# Sequential mutations in a nanobody against a flavin oxidoreductase

Target, a flavin oxidoreductase from Actinomycetota (possibly one domain of the full protein): MTISASEYRAALRRHPAGVAVITLMAPTGPVGFTATSFASVSLTPPLVSFNITDTSSSIDALREATSVVVHLLGASQLPVAQRFSRSAEERFADRSTWTIIDSGEPVLVGATTWLRAEIDRLIPAGDSTLAIAGVKQIHCDATTPGPLIYHDGGYHRAVPID

Starting binder, a 126-residue nanobody (VHH): QVQLVESGGGPVEAGGSLRLSCAASGRTDDIAVMAWFRQAPGKEREFLSVLFVAVDMASIADSVKGRFTMSRDPAKITVYLQMNGLKPEDTAVYYCAAQLKERFRNPRYSENYYDWGQGTQVTVSS

Folding the sequences together gives this model.
Amino acid sequence: MTISASEYRAALRRHPAGVAVITLMAPTGPVGFTATSFASVSLTPPLVSFNITDTSSSIDALREATSVVVHLLGASQLPVAQRFSRSAEERFADRSTWTIIDSGEPVLVGATTWLRAEIDRLIPAGDSTLAIAGVKQIHCDATTPGPLIYHDGGYHRAVPID
Amino acid sequence: QVQLVESGGGPVEAGGSLRLSCAASGRTDDIAVMAWFRQAPGKEREFLSVLFVAVDMASIADSVKGRFTMSRDPAKITVYLQMNGLKPEDTAVYYCAAQLKERFRNPRYSENYYDWGQGTQVTVSS
Repeated sequence: MTISASEYRAALRRHPAGVAVITLMAPTGPVGFTATSFASVSLTPPLVSFNITDTSSSIDALREATSVVVHLLGASQLPVAQRFSRSAEERFADRSTWTIIDSGEPVLVGATTWLRAEIDRLIPAGDSTLAIAGVKQIHCDATTPGPLIYHDGGYHRAVPID
Repeated sequence: QVQLVESGGGPVEAGGSLRLSCAASGRTDDIAVMAWFRQAPGKEREFLSVLFVAVDMASIADSVKGRFTMSRDPAKITVYLQMNGLKPEDTAVYYCAAQLKERFRNPRYSENYYDWGQGTQVTVSS
């Protein structure tokens, strides 16, 4: 008995995800993509994970990368999430939307929460690759806006439960 | 192979300015980054700045941010380090370095560079 792609997608749409954008520097320039698979993995040592499909325009750059920046997007950053889901050529075209930190990775202007992480390993997982990375630098603004959430094929804000 | 030639060093009074140049030749189409380091007597090489060639953007070390800027000649592979507000502590040999695309690594660490210039002396008098 085989799970169909449509059954799989229908079930998993019920599970909400935070929206991240992952950036890295390749020798040919900046690379980045939107991810809804970001997770914490370990506190000691501090590890995170994310997936990338093997057909992604970013897979070759990630396979060669030593480090990435993970941006945890706020609800006001939906245009950023959409930009990094579209054509790779559009992602970094506007130079005012990003900068380079001293260790060489691209960072998105206006990001309130981001992690610099060094790739620990890449694990083949079906049609995708699972990255595990060690967190080496954290940036958090004092004011934390509400998260951008992906759920049921759409984007949402969080509302606190009283 | 990449050949790197620095120029523009010399003596300067405290508070003064200098502009260093580094001209690259050889396999210049294969350069991913060009960087400036300096080495004072008895100290290790210190990272100052890096230019990412593909995007024509520079990053400057915090220790010299606001005083030093890095730029490139748009017509050729020549990079500059503009140094303003010089202090006696800036006295050092200044080195240009490059990484090729095939060996692109974290640009702040001197051990990740195999192509170096000979260096140019900067001496800041009080």

The target belongs to a broad group of enzymes that use a flavin cofactor in redox chemistry. Residues are numbered sequentially along each chain shown, not by an antibody scheme. Structures and binding outcomes alike are computed; no laboratory measurement of affinity supports them.

The starting interface uses all three CDRs. On the target, the contacted surface is largely nonpolar: Met25, Ala26, Pro27 and Pro30 lie on one stretch of chain, and Trp98, Ile100 and Gly104 on another. Polar and charged groups, including Arg95 and Asp102, sit among them. On the binder, Ala32 in CDR1 and Lys101 in CDR3 both rest against Pro27. In CDR2, Phe52 covers Met25, Ile100 and Gly104, Ala54 meets Thr28, and Met57 lies against Trp98 and Ile100. Val55 touches Pro30 and Trp98, and its backbone hydrogen-bonds to Arg95. Ser59 hydrogen-bonds to Asp102, while the framework residue Asp62 places a like charge near that same aspartate. Phe104 in CDR3 contacts Met25, Ala26 and Pro27.

Each candidate below is built on the incumbent, the best design so far, and is compared with it. The starting design is the first incumbent.

## 1. N106D in CDR3

The first candidate carries N106D. In the starting design, binder Asn106 makes only slight contact with target Ser103. The mutation keeps the side chain's size almost unchanged but gives it a negative charge.

Computed binding goes up, and the candidate becomes the incumbent. Asp106 now forms a salt bridge with target Arg116, although it also lies near the like-charged Glu118. Nearby, binder Arg108 gains contact with Asp102 and comes close to Arg116. The new pairing of opposite charges is the likely reason for the rise.

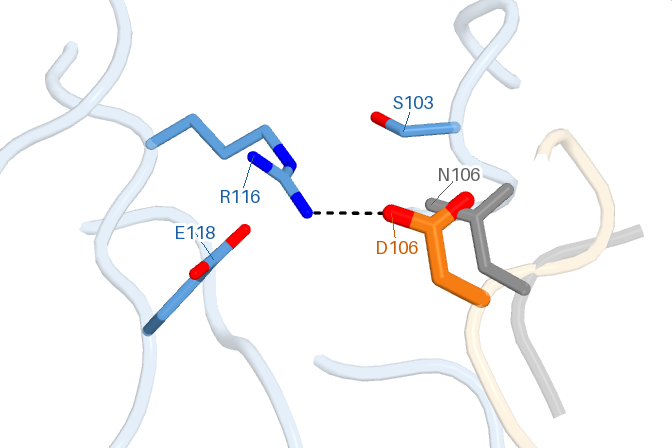
Close-up of N106D with target residues Ser103, Arg116 and Glu118; the old side chain is gray, the new one orange and the target's residues blue. The close-ups each come from a single predicted structure, whose polar contacts are dashed; only those that persist from model to model count as bonds in the text.

## 2. A32P in CDR1

This candidate replaces Ala32, which rests against target Pro27, with proline. The mutation adds nonpolar bulk and makes the backbone at this position more rigid.

With this change, computed binding goes up again, and A32P is carried forward. Pro32 meets the same target residue, Pro27. A somewhat larger nonpolar surface against that proline may help, though the list of contacts is unchanged.

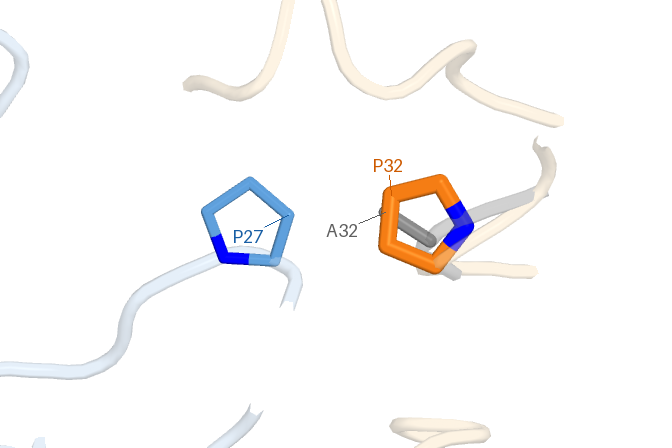
Close-up of A32P with target residue Pro27.

## 3. R108H in CDR3

Arg108 of the binder lies against target Asp102 and Ser103, with the like-charged Arg116 nearby. R108H substitutes a shorter side chain that carries less positive charge at neutral pH.

Computed binding goes down, so the incumbent stays. His108 keeps Ser103 but no longer reaches Asp102. Losing a positively charged partner for that aspartate probably outweighs any relief from the nearby Arg116.

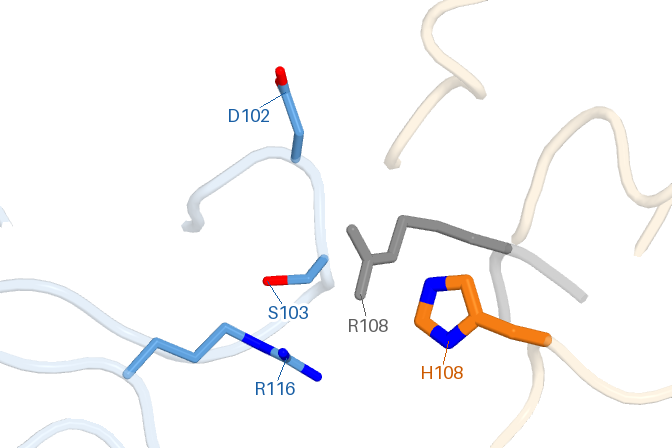
Close-up of R108H with target residues Asp102, Ser103 and Arg116.

## 4. D106R, P107G and N112F in CDR3

Three mutations arrive together here. Asp106 holds the salt bridge with target Arg116, Pro107 sits against Ser103, and Asn112 has no steady contact with the target. D106R reverses a charge, P107G removes a rigid side chain, and N112F introduces a large aromatic one.

Computed binding goes down sharply, and the candidate is dropped. Arg106 makes only slight contacts, among them Thr66, Ser103 and Arg116, and Gly107 has little hold on Ser103. Phe112 still finds no steady partner, while Tyr109 gains contact with Asp102. Losing the salt bridge and placing arginine near Arg116 probably contributes, but the three effects cannot be separated.

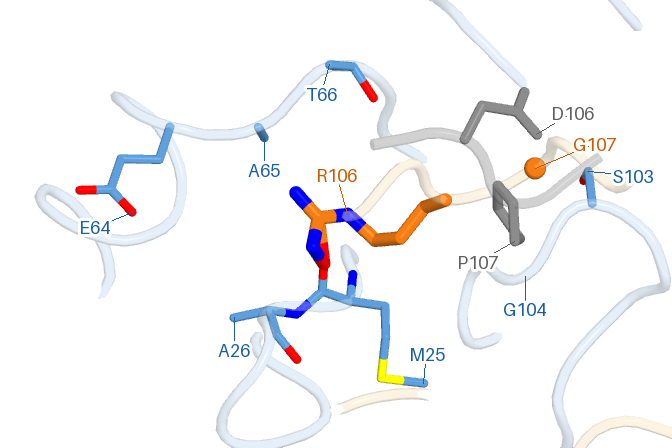
Close-up of D106R and P107G with target residues Met25, Ala26, Glu64, Ala65, Thr66, Ser103 and Gly104.

## 5. A54Y in CDR2

Ala54 is a small residue resting against target Thr28. A54Y puts a large aromatic side chain with a hydroxyl group in its place.

There is a large drop in computed binding, and the incumbent is retained. Tyr54 touches both Pro27 and Thr28, so the listed contacts alone would not suggest a loss. The added bulk may be poorly accommodated here.

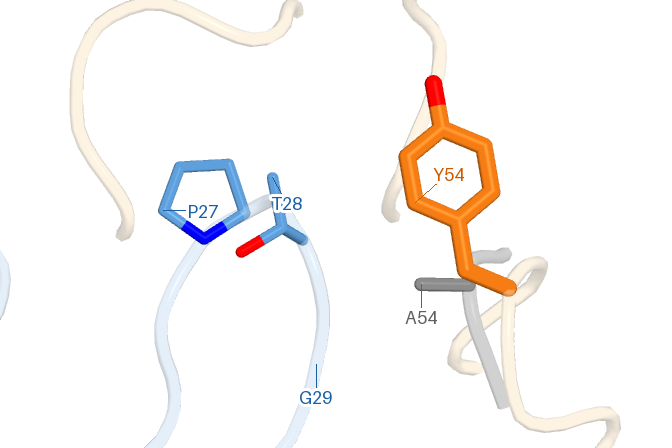
Close-up of A54Y with target residues Pro27, Thr28 and Gly29.

## 6. F52L in CDR2

Phe52 covers target Met25, Ile100 and Gly104. F52L keeps the position nonpolar but exchanges the aromatic ring for a smaller, branched side chain.

Again computed binding goes down by a large margin, leaving the incumbent in place. Leu52 meets the same three target residues, so the contact list does not show what is lost. Its smaller size and lack of a ring are the plainest candidates for the cause.

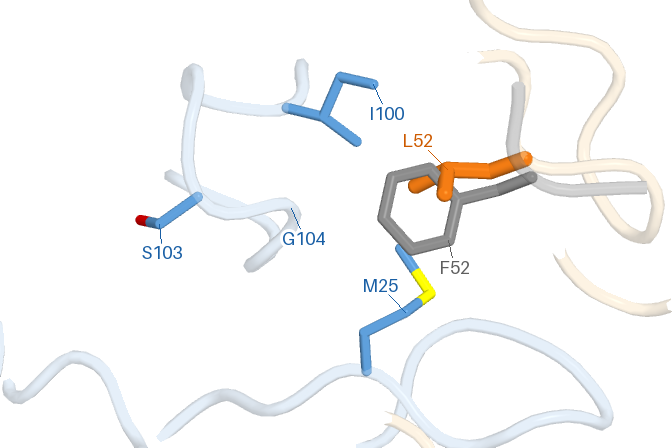
Close-up of F52L with target residues Met25, Ile100, Ser103 and Gly104.

## 7. R105E in CDR3

Arg105 only grazes target Thr66. R105E reverses its charge.

Computed binding holds level, and the mutation is not kept. Glu105 has no steady contact with the target. Since the arginine had little contact to lose, the flat result is unsurprising.

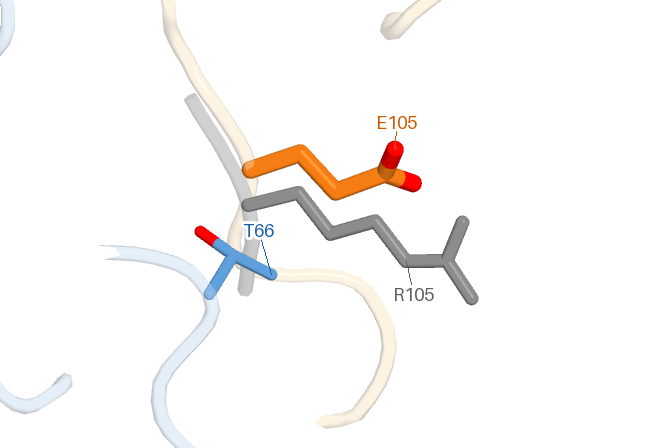
Close-up of R105E with target residue Thr66.

## 8. K101R in CDR3

Lys101 rests against target Pro27, the residue that Pro32 also meets. K101R retains the positive charge on a different, somewhat larger head group.

The computed binding is essentially unchanged, and the incumbent stands. Arg101 also lies against Pro27. The two side chains are both long and positively charged, which fits their similar predicted behavior.

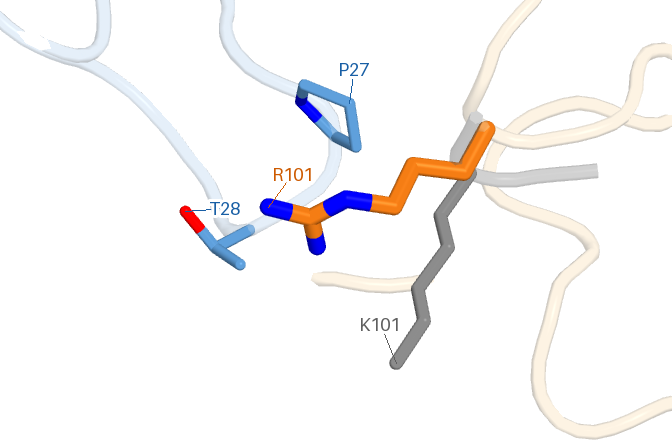
Close-up of K101R with target residues Pro27 and Thr28.

## 9. A58G in CDR2

Ala58 has only marginal contact with target Ile100. A58G removes its methyl group, leaving no side chain and a more flexible backbone.

Computed binding goes up, and A58G joins the incumbent. Gly58 remains only marginally in touch with Ile100. Elsewhere, Pro107 gains contact with Gly104, while Met57 loses contact with Thr99. These small shifts do not clearly explain the improvement.

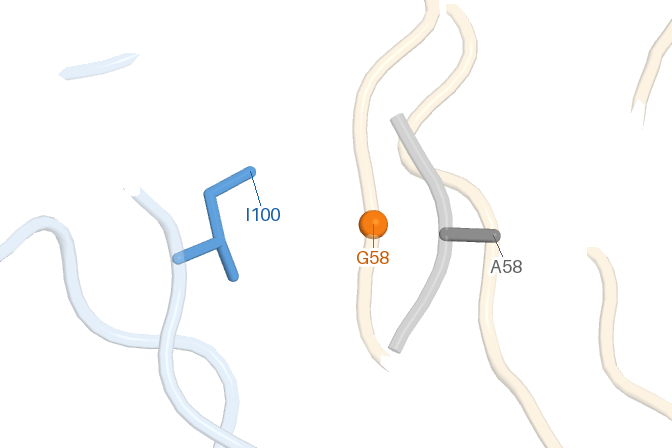
Close-up of A58G with target residue Ile100.

## 10. P32A in CDR1

This candidate takes position 32 back to the residue of the starting design. Pro32 lies against target Pro27, and P32A trims that nonpolar surface.

Computed binding goes down, so proline remains in the incumbent. Ala32 still meets Pro27. The result agrees with the earlier A32P comparison, and the smaller nonpolar surface of alanine is again a possible reason.

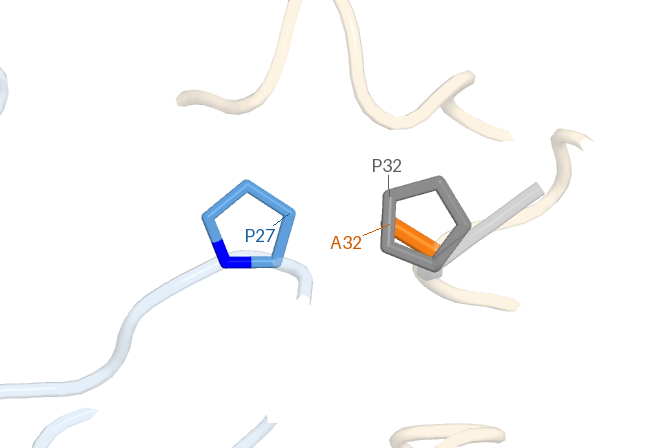
Close-up of P32A with target residue Pro27.

## 11. K101P in CDR3

Position 101 is revisited with a different kind of residue. Lys101 rests against target Pro27; K101P removes its charge and length and substitutes a compact, rigid side chain.

No real change appears in computed binding, and the incumbent is kept. Pro101 also contacts Pro27. Around it, Met57 gains Thr99, while Ser59 loses a hydrogen bond to Asp102 and Pro107 loses Gly104. Contact with Pro27 evidently does not require a charge at this position.

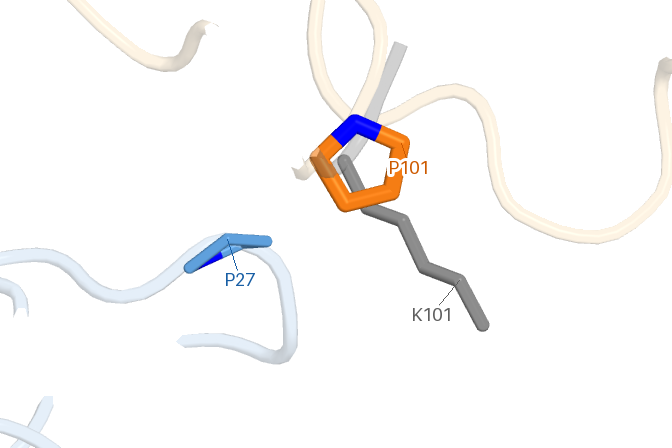
Close-up of K101P with target residue Pro27.

## 12. V33I in CDR1

Val33 has no steady contact with the target. V33I enlarges this nonpolar side chain slightly.

Computed binding stays about where it was, and the incumbent does not change. Ile33 has no steady target contact either, so a small change in size here has little direct route to the interface.

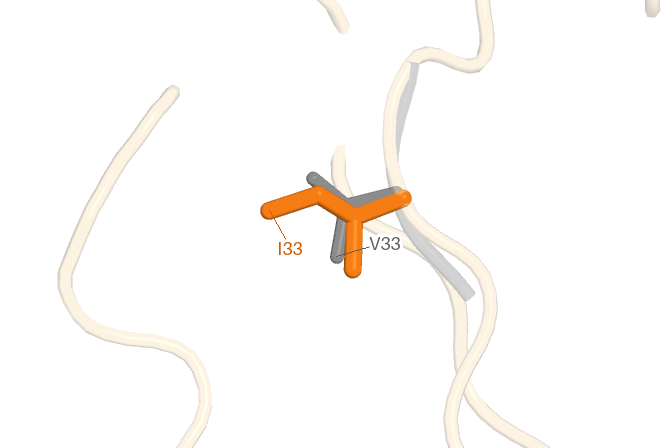
Close-up of V33I, with no target residue close enough to be drawn.

## 13. F104A in CDR3

Phe104 contacts target Met25, Ala26 and Pro27. F104A cuts the aromatic side chain back to a methyl group.

Computed binding falls steeply, and phenylalanine stays in the incumbent. Ala104 has no steady contact with the target, and Pro107 also loses Gly104. The likely reason is the loss of a large nonpolar surface against a nonpolar patch.

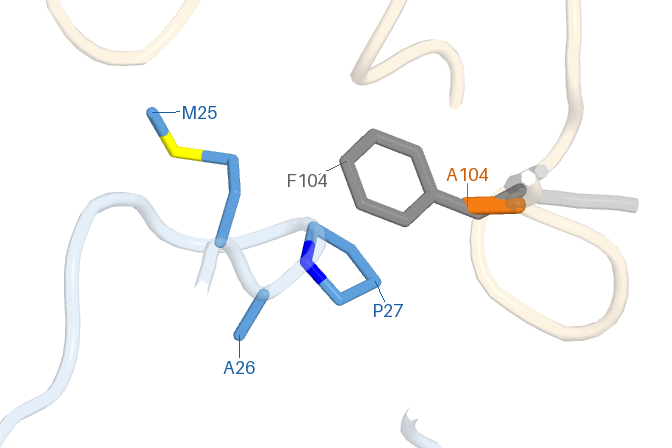
Close-up of F104A with target residues Met25, Ala26 and Pro27.

## 14. S59M in CDR2

The side chain of Ser59 hydrogen-bonds to target Asp102, including its backbone. S59M replaces this small polar residue with a long nonpolar one.

Computed binding goes down, and the mutation is rejected. Met59 lies against Ile100 and Asp102. Other contacts rearrange: Phe104 gives up Ala26 and Pro27 but gains Gly104 and a backbone hydrogen bond to Thr66, Arg108 hydrogen-bonds to the backbone of Asp102, and the Asp106 salt bridge with Arg116 disappears. Methionine's side chain cannot replace serine's hydrogen bonds, a probable part of the cost.

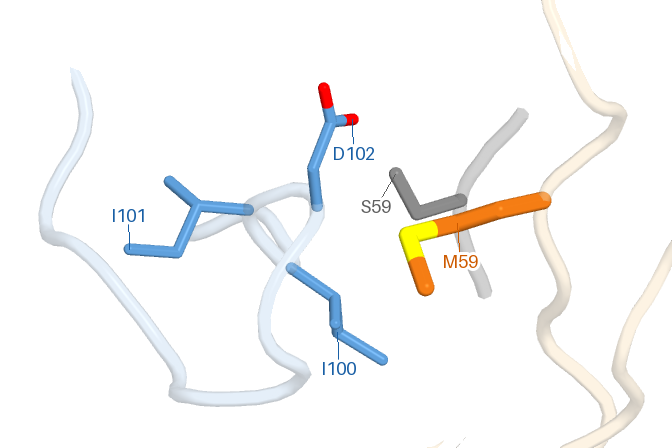
Close-up of S59M with target residues Ile100, Ile101 and Asp102.

## 15. F104H in CDR3

Position 104 is tested again, this time with an aromatic replacement. Phe104 meets target Met25, Ala26 and Pro27; F104H preserves a ring but makes it smaller and more polar.

The outcome is a large fall in computed binding, and the incumbent remains. His104 keeps all three contacts and adds a hydrogen bond to the backbone of Met25. Met57 loses Arg95, and Pro107 loses Gly104. Histidine's polarity probably suits this nonpolar patch less well than phenylalanine does, even with the added hydrogen bond.

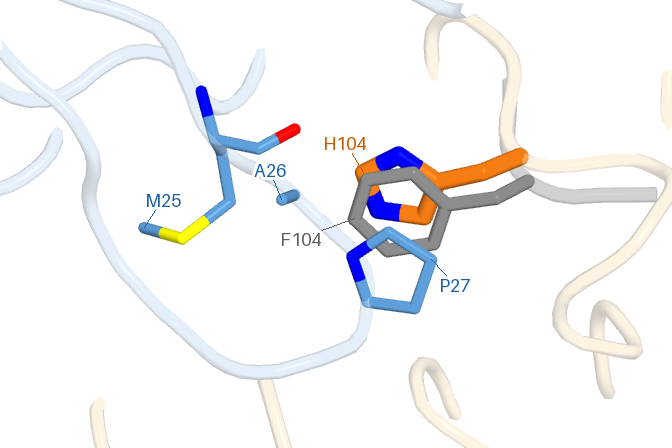
Close-up of F104H with target residues Met25, Ala26 and Pro27.

## 16. P32A and V33I in CDR1, with K101P in CDR3

This candidate combines three mutations already seen singly. Pro32 and Lys101 both rest against target Pro27, while Val33 has no steady target contact. Together, the changes leave Pro27 facing a small alanine and a compact proline.

Computed binding goes up, and the candidate becomes the incumbent. Ala32 and Pro101 both contact Pro27, and Ile33 remains without a steady partner. On this same background, P32A alone lowers computed binding, while V33I and K101P each leave it level. The effects therefore depend on one another, but the contacts do not show how, and no single mutation can take the credit.

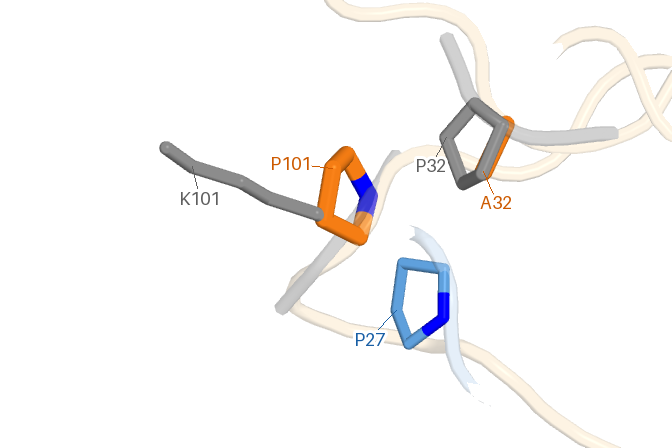
Close-up of P32A and K101P with target residue Pro27.

## The final design

The last incumbent is the best design overall: QVQLVESGGGPVEAGGSLRLSCAASGRTDDIAIMAWFRQAPGKEREFLSVLFVAVDMGSIADSVKGRFTMSRDPAKITVYLQMNGLKPEDTAVYYCAAQLPERFRDPRYSENYYDWGQGTQVTVSS

It differs from the starting design by V33I, A58G, K101P and N106D, with position 32 back to alanine. Its computed binding is far above that of the start, and its predicted interface is confident.

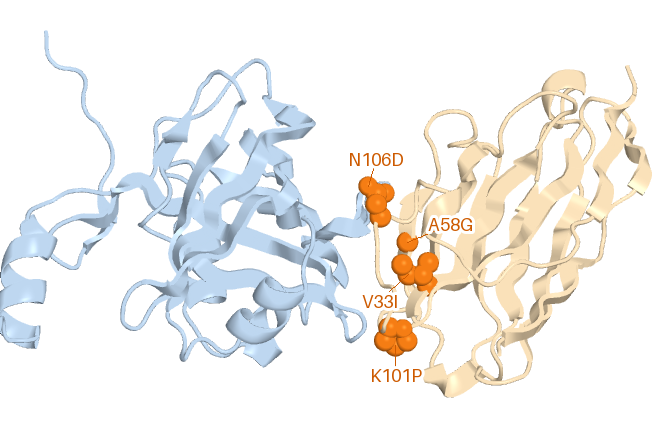
The whole final complex, with the target in pale blue, the binder in pale orange and the side chains that differ from the start shown as orange spheres.

## What this target wants from a binder

The predictions favor a large aromatic, nonpolar anchor at each of two binder positions. Phe52 serves Met25, Ile100 and Gly104, and leucine there is much worse. Phe104 serves Met25, Ala26 and Pro27, and neither alanine nor histidine replaces it. Keeping the same contacts is not enough at either position, as leucine and histidine show.

Around this nonpolar core, charge and polarity need to match the target. Asp106 suits Arg116 and is predicted to be better than asparagine; arginine appears only in a poor triple mutant, so its own effect is unproven. Arg108 is favored over histidine beside Asp102, and Ser59 over methionine, which cannot make serine's hydrogen bonds.

Small residues are favored at two CDR2 positions. Ala54 is much better than tyrosine, and Gly58 is better than alanine, though the contacts do not explain the latter. Val55 and Met57 also contribute contacts in the final model, but neither is tested by mutation.

Near Pro27, the best choice depends on the combination. Proline at position 32 is favored over alanine in the single comparisons, yet alanine belongs to the best design alongside Ile33 and Pro101. Position 101 tolerates lysine, arginine or proline when changed alone, and position 105 tolerates arginine or glutamate. On these predictions, the things to avoid are shrinking or polarizing the aromatic anchors, adding bulk at position 54, and giving up the polar partners of Asp102 and Arg116.